# Side-chain preferences of an antibody Fv against an Fe3+ hydroxamate ABC transporter substrate-binding protein

An isoleucine on an N-terminal strand distinguished the site studied here: in the starting model, both antibody chains converged on it. The target was an Fe3+ hydroxamate ABC transporter substrate-binding protein from Eubacteriales, possibly a single domain of it. All structures and outcomes described here were computed, and none was measured experimentally.

Target sequence: MKQIYICNGCGKKINGKEQDFLHVQKEWGYFSSKDMELHEFYLCEECYDKLLSVLEIPVKIEEVTEV

Starting Fv: VH: EVQLLESGGGVVQPGGSLRLSCAASGFILKDETMNWVRQAPGRGLEWVSAISGIRGLTYYADSVKGRFTISRDNSKNTLYLQMNSLRAEDTAVYYCAKSLYPLGGEITDESEEYWGQGTLVTVSS VL: DIVMTQSPLSLPVTPGEPASISCRSSQSDDGDLPSDLIDWYLQKPGQSPQLLIYLVDDRASGVPDRFSGSGSGTDFTLKISRVEAEDVGVYYCMQLHRGRETFGQGTRLEIK

Binder residues are marked HC (heavy chain) or LC (light chain) and numbered sequentially along each chain. Initially, HC G105 and I107 in CDR-H3 paired backbone to backbone with target I6 and I4, respectively. The LC met the target loop from C10 to K13, where LC D57 and D58 formed salt bridges with K13. Each mutant was built on and compared with the reference, the best design up to that point.

## 1. LC L33P

It would seem that LC L33P left predicted affinity about where it was. The CDR-L1 leucine had packed against target C10, E46 and K50, whereas proline only grazed C10 and K50. LC S35 gained contact with target G11, so the lost packing was either minor or compensated. The starting design remained the reference.

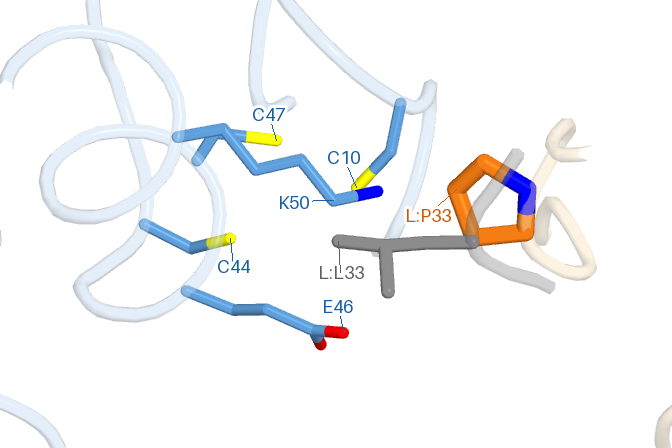
LC L33P near target C10, E46 and K50, with the old side chain in gray, the new one in orange and target residues in blue. In every panel, a dashed line is a polar contact in that particular model; some don't hold up in repeat predictions, and the text doesn't count them.

## 2. HC G104N

The HC G104N mutant was predicted to enhance affinity and became the reference. Glycine at this CDR-H3 position had merely brushed target N8, E40, F41 and Y42. Asparagine packed against E40 and hydrogen-bonded to it, an amide being a natural donor for a carboxylate. HC L103 also gained a backbone hydrogen bond to target N8. These gains apparently outweighed a new approach of HC E106 to the like-charged target E40.

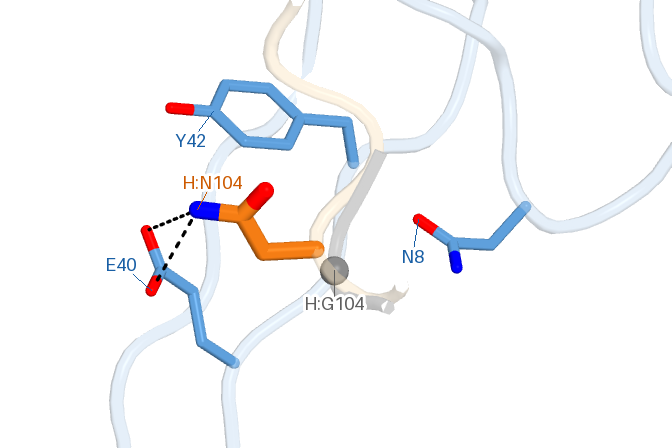
HC G104N with target N8, E40 and Y42.

## 3. HC Y101I+G105M+I107E and LC L33E

The predicted consequence of HC Y101I+G105M+I107E with LC L33E was weakened binding, and the set was discarded. No reliable complex was obtained, so the new contacts were unknown. Previously, HC Y101 had packed on target I6, HC G105 and I107 had paired with the strand, and LC L33 had touched target C10 and K50. A carboxylate beside the nonpolar target I4 and I6 could have been costly, but this mutant could not separate the substitutions.

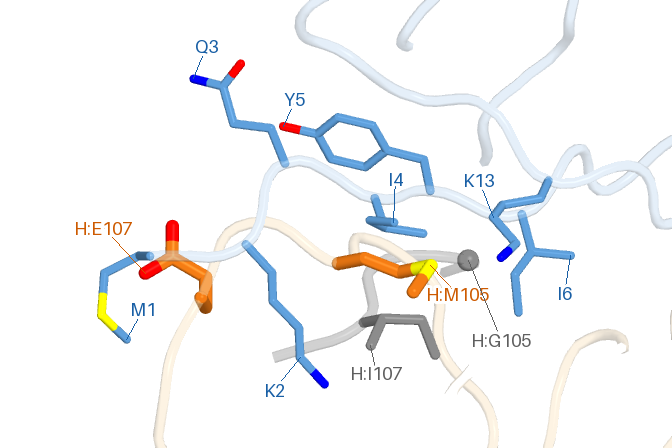
HC G105M+I107E, laid onto the earlier design's pose, along target M1 to I6 and K13.

## 4. LC L55I

LC L55I underperformed the reference in the prediction. The CDR-L2 leucine had packed against target I6 and K13 while its backbone hydrogen-bonded to K13. The isoleucine mutant could not be placed with confidence. Since the two side chains are isomers, the likely difficulty was shape, with isoleucine branching closer to the backbone.

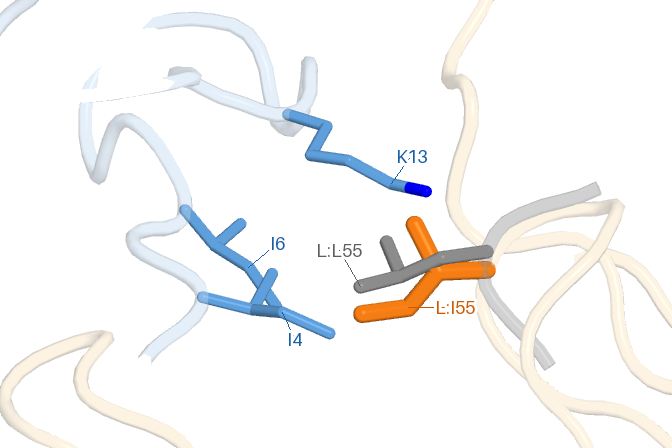
LC L55I beside target I4, I6 and K13.

## 5. HC G105M

The modelled affinity of HC G105M trailed that of the reference. Glycine had supplied the backbone hydrogen bond to target I6, and with methionine no dependable binding mode emerged. Close strand pairing may have left no room for a side chain. This substitution alone could have accounted for the loss in mutant 3, although its companions there were not thereby shown to be harmless.

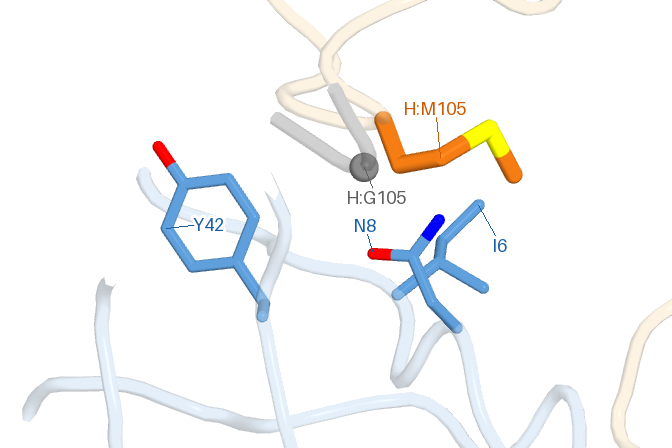
HC G105M near target I6, N8 and Y42.

## 6. HC R55G

With HC R55G, computed affinity decreased relative to the reference. The CDR-H2 arginine had formed a salt bridge with target E37, and the mutant's position on the target was uncertain. Loss of the charge pair was the simplest explanation, though glycine might also have loosened the loop.

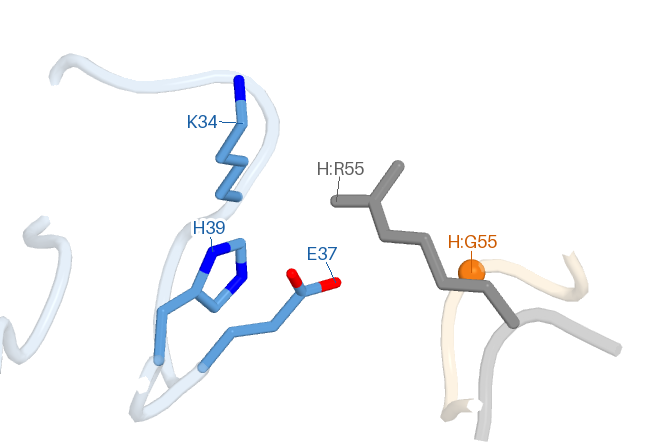
HC R55G facing target K34, E37 and H39.

## 7. LC L37F

LC L37F appeared to leave predicted affinity lower. This CDR-L1 leucine had rested against target I6 and G11, where the strand gave way to the loop. Phenylalanine kept the nonpolar character but yielded no convincing complex, suggesting that a rigid aromatic ring was too bulky there.

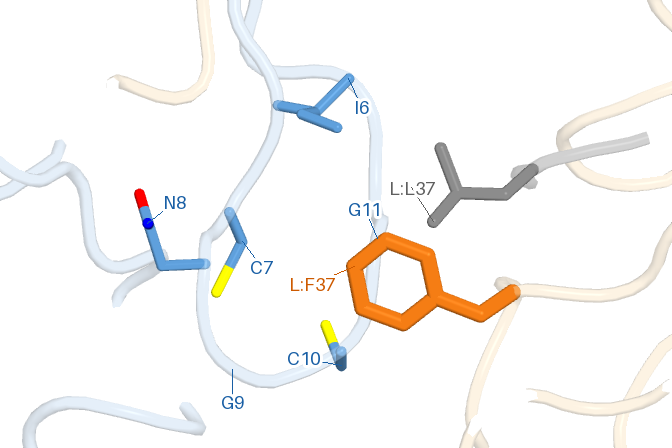
LC L37F beside the target segment from I6 to G11.

## 8. LC L55N

The prediction classified LC L55N as affinity-reducing, and its orientation on the target was unresolved. Asparagine branches like leucine, but its polar amide would be a poor substitute against target I6 and the aliphatic stem of K13. Together with mutant 4, this suggested that the position needed both leucine's shape and its hydrophobicity.

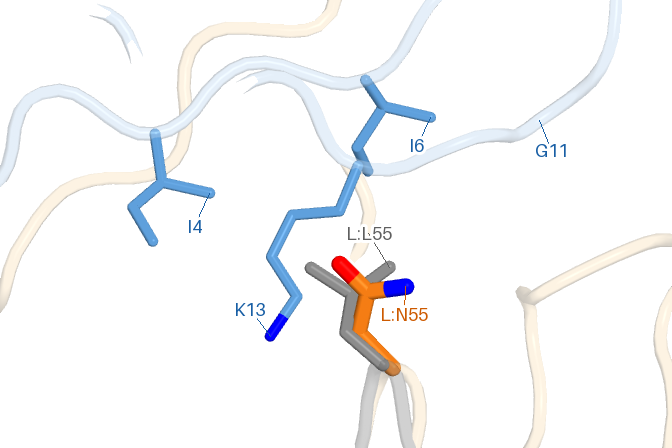
LC L55N, laid onto the earlier design's pose, near target I4, I6, G11 and K13.

## 9. HC E106I

HC E106I roughly preserved predicted binding, and the reference was unchanged. The CDR-H3 glutamate had packed on target Y5 and Y42 while lying close to E40. Isoleucine removed that like-charge pairing, kept the tyrosine contacts and reached target Q3. Elsewhere, LC L55 gained packing on target I4, but HC I107 lost its packing on I4 and LC L37 its contact with I6. Gains and losses may have cancelled.

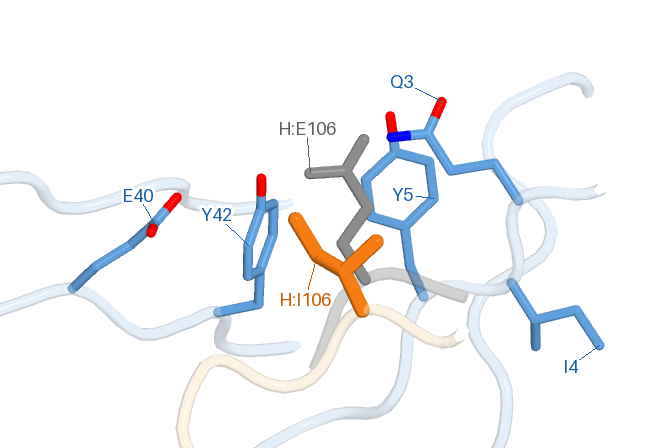
HC E106I among target Q3, Y5, E40 and Y42.

## 10. HC G105T

HC G105T ranked below the reference in predicted affinity. As with methionine, the model could not settle on a complex. That a small polar residue fared like a long nonpolar one supported a need for glycine opposite target I6, whether for lack of space or for its backbone freedom.

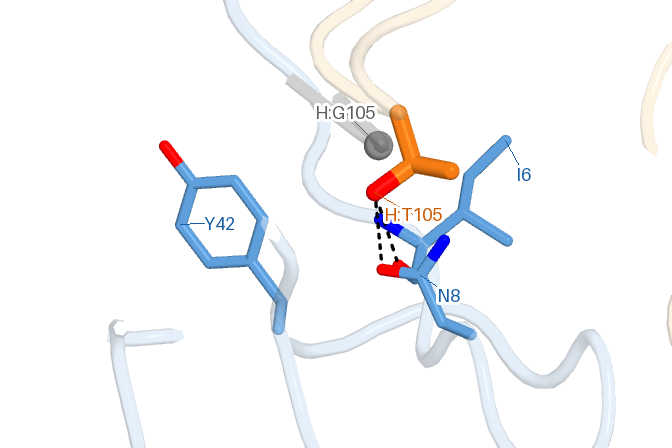
HC G105T near target I6, N8 and Y42.

## 11. HC E106L

The predicted affinity conferred by HC E106L far exceeded that of the reference, which this mutant replaced. Leucine packed on target Q3, Y5 and Y42 and removed the charge near E40. Isoleucine had done the same, but leucine cost no neighboring contacts, and HC D109 now packed on target K2 and hydrogen-bonded to its backbone. Leucine probably fitted the aromatic surface in a way that let CDR-H3 lie further along the strand.

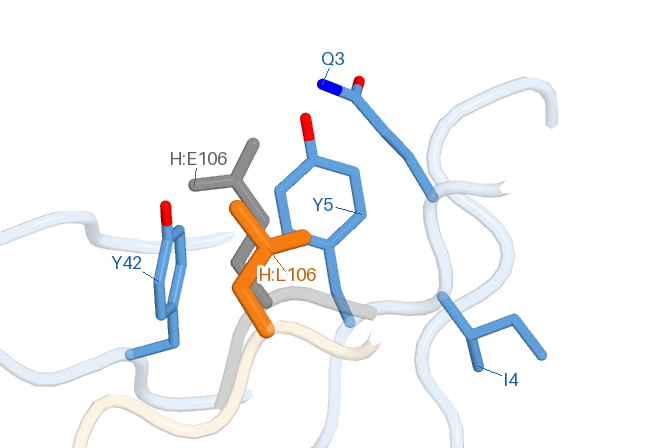
HC E106L against target Q3, Y5 and Y42.

## 12. HC I107L and LC D30P+L33P+L96D

With HC I107L and LC D30P+L33P+L96D, modelled affinity increased, and the whole set entered the reference. HC L107 retained the backbone bond to target I4 and the packing on I4 and I6. LC P33 gave up the leucine's contacts with target C10 and E46, while LC positions 30 and 96 made no persistent contact before or after.

The changes nearby were mostly gains. The LC P34 backbone hydrogen-bonded to target K12, LC S35 packed on G11 and LC L55 reached I4, although LC L37 lost G11. The prolines may have reshaped CDR-L1, but no single substitution could be credited, and LC L33P alone had been neutral in the starting design.

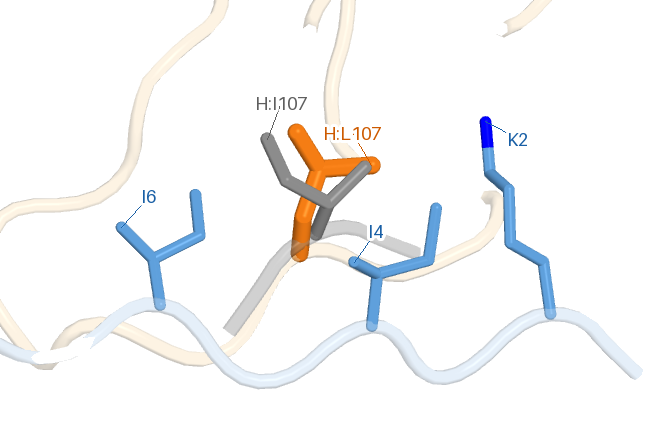
HC I107L beside target K2, I4 and I6.

## 13. HC L103H

It seemed that HC L103H lowered predicted affinity. Both leucine and histidine at this CDR-H3 position hydrogen-bonded to target N8 through the backbone, so the contacts did not explain the decline.

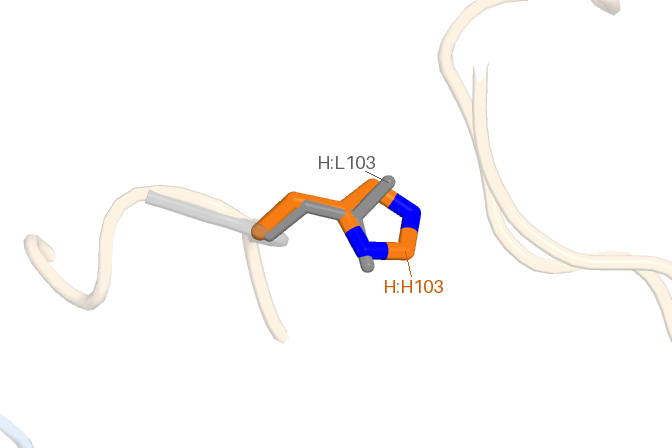
HC L103H, with no target residue close enough to be drawn.

## 14. HC L106E

The HC L106E reversion was predicted to reduce affinity. Glutamate kept the packing on target Y5 and Y42 and added a hydrogen bond to Y42, but it lost Q3 and again lay near E40. HC D109 lost its hold on target M1 and K2, while LC D36 gained packing on K13. The new contacts apparently could not offset the repulsion and the released N-terminus, mirroring mutant 11.

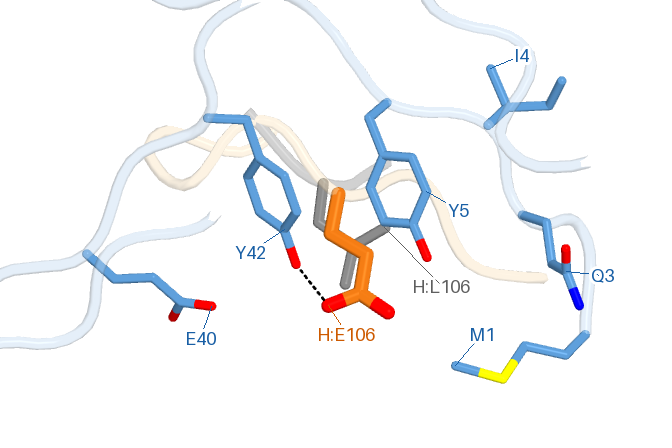
HC L106E among target Q3, Y5, E40 and Y42.

## 15. HC L106I

The computed consequence of HC L106I was greatly weakened binding. Isoleucine touched target Q3, Y5 and Y42 just as leucine had, so the contacts did not account for so large a loss. Since isoleucine had also offered no advantage over glutamate in mutant 9, hydrophobicity alone seemed insufficient, and branching next to the backbone may have been unfavorable.

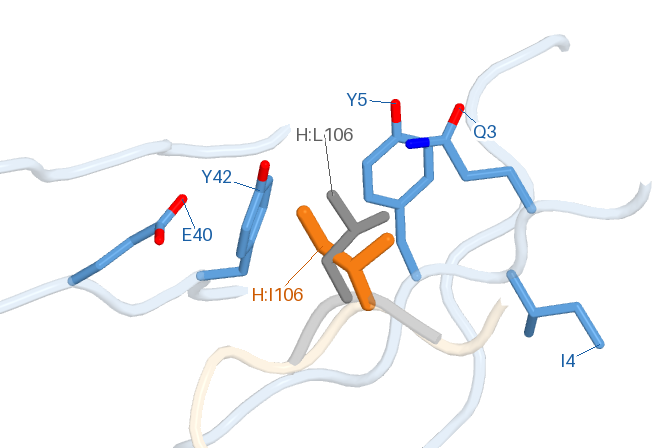
HC L106I among target Q3, Y5, E40 and Y42.

## 16. HC Y101G

HC Y101G fell far below the reference in predicted affinity. The CDR-H3 tyrosine had packed on target I6, whereas glycine made no lasting contact. The hydrogen bonds from HC L103 to target N8 and from LC Y54 to target K2 also disappeared. The ring therefore probably both covered I6 and supported the surrounding interface.

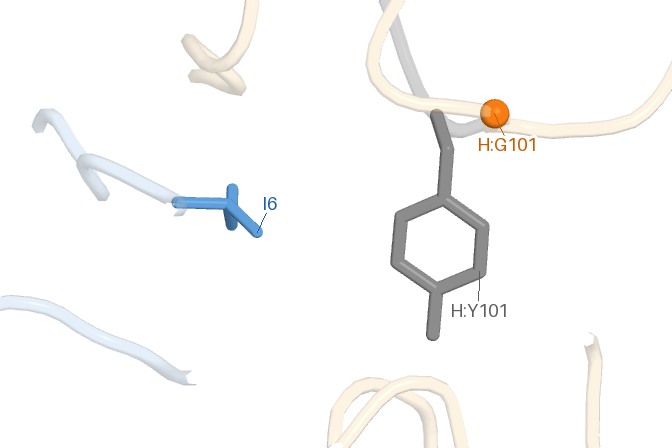
HC Y101G beside target I6.

## The final design and the preferences of the target

Mutant 12 was the best design overall, carrying HC G104N+E106L+I107L and LC D30P+L33P+L96D. Its predicted affinity was far above that of the starting Fv, although the modelled interface was only moderately confident.

Final Fv: VH: EVQLLESGGGVVQPGGSLRLSCAASGFILKDETMNWVRQAPGRGLEWVSAISGIRGLTYYADSVKGRFTISRDNSKNTLYLQMNSLRAEDTAVYYCAKSLYPLNGLLTDESEEYWGQGTLVTVSS VL: DIVMTQSPLSLPVTPGEPASISCRSSQSDPGDPPSDLIDWYLQKPGQSPQLLIYLVDDRASGVPDRFSGSGSGTDFTLKISRVEAEDVGVYYCMQDHRGRETFGQGTRLEIK

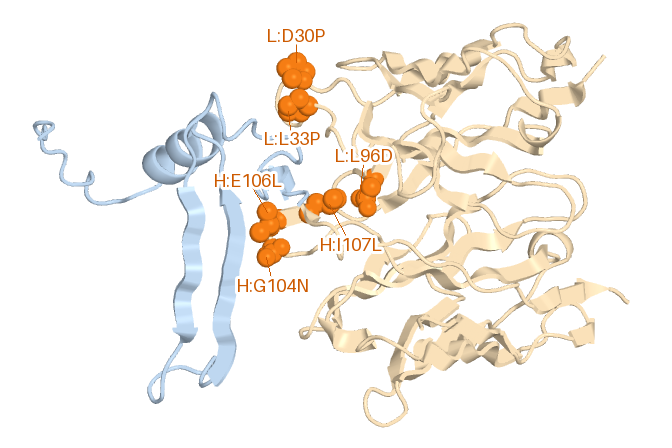
The final complex, with the target in pale blue, the binder in pale orange and side chains that differ from the start as orange spheres.

The predictions favored a CDR-H3 paired with the target backbone at I4 and I6, with glycine at HC 105 and leucine or isoleucine at HC 107. They favored enclosing target I6 with tyrosine at HC 101 and leucines at LC 37 and 55. Leucine was strongly preferred at HC 106, against target Y5 and Y42, and was also preferred to histidine at HC 103.

Around this core, the models favored complementary polar groups: asparagine at HC 104 for target E40 and arginine at HC 55 for E37. The LC D57 and D58 salt bridges to target K13 were present in the final model but were never varied.

The predictions disfavored the side chains tried at HC 105, glutamate or isoleucine at HC 106, an aromatic ring at LC 37, isoleucine or asparagine at LC 55, and truncation of HC Y101 or R55. On this target, the computed preferences depended on side-chain shape as much as on hydrophobicity.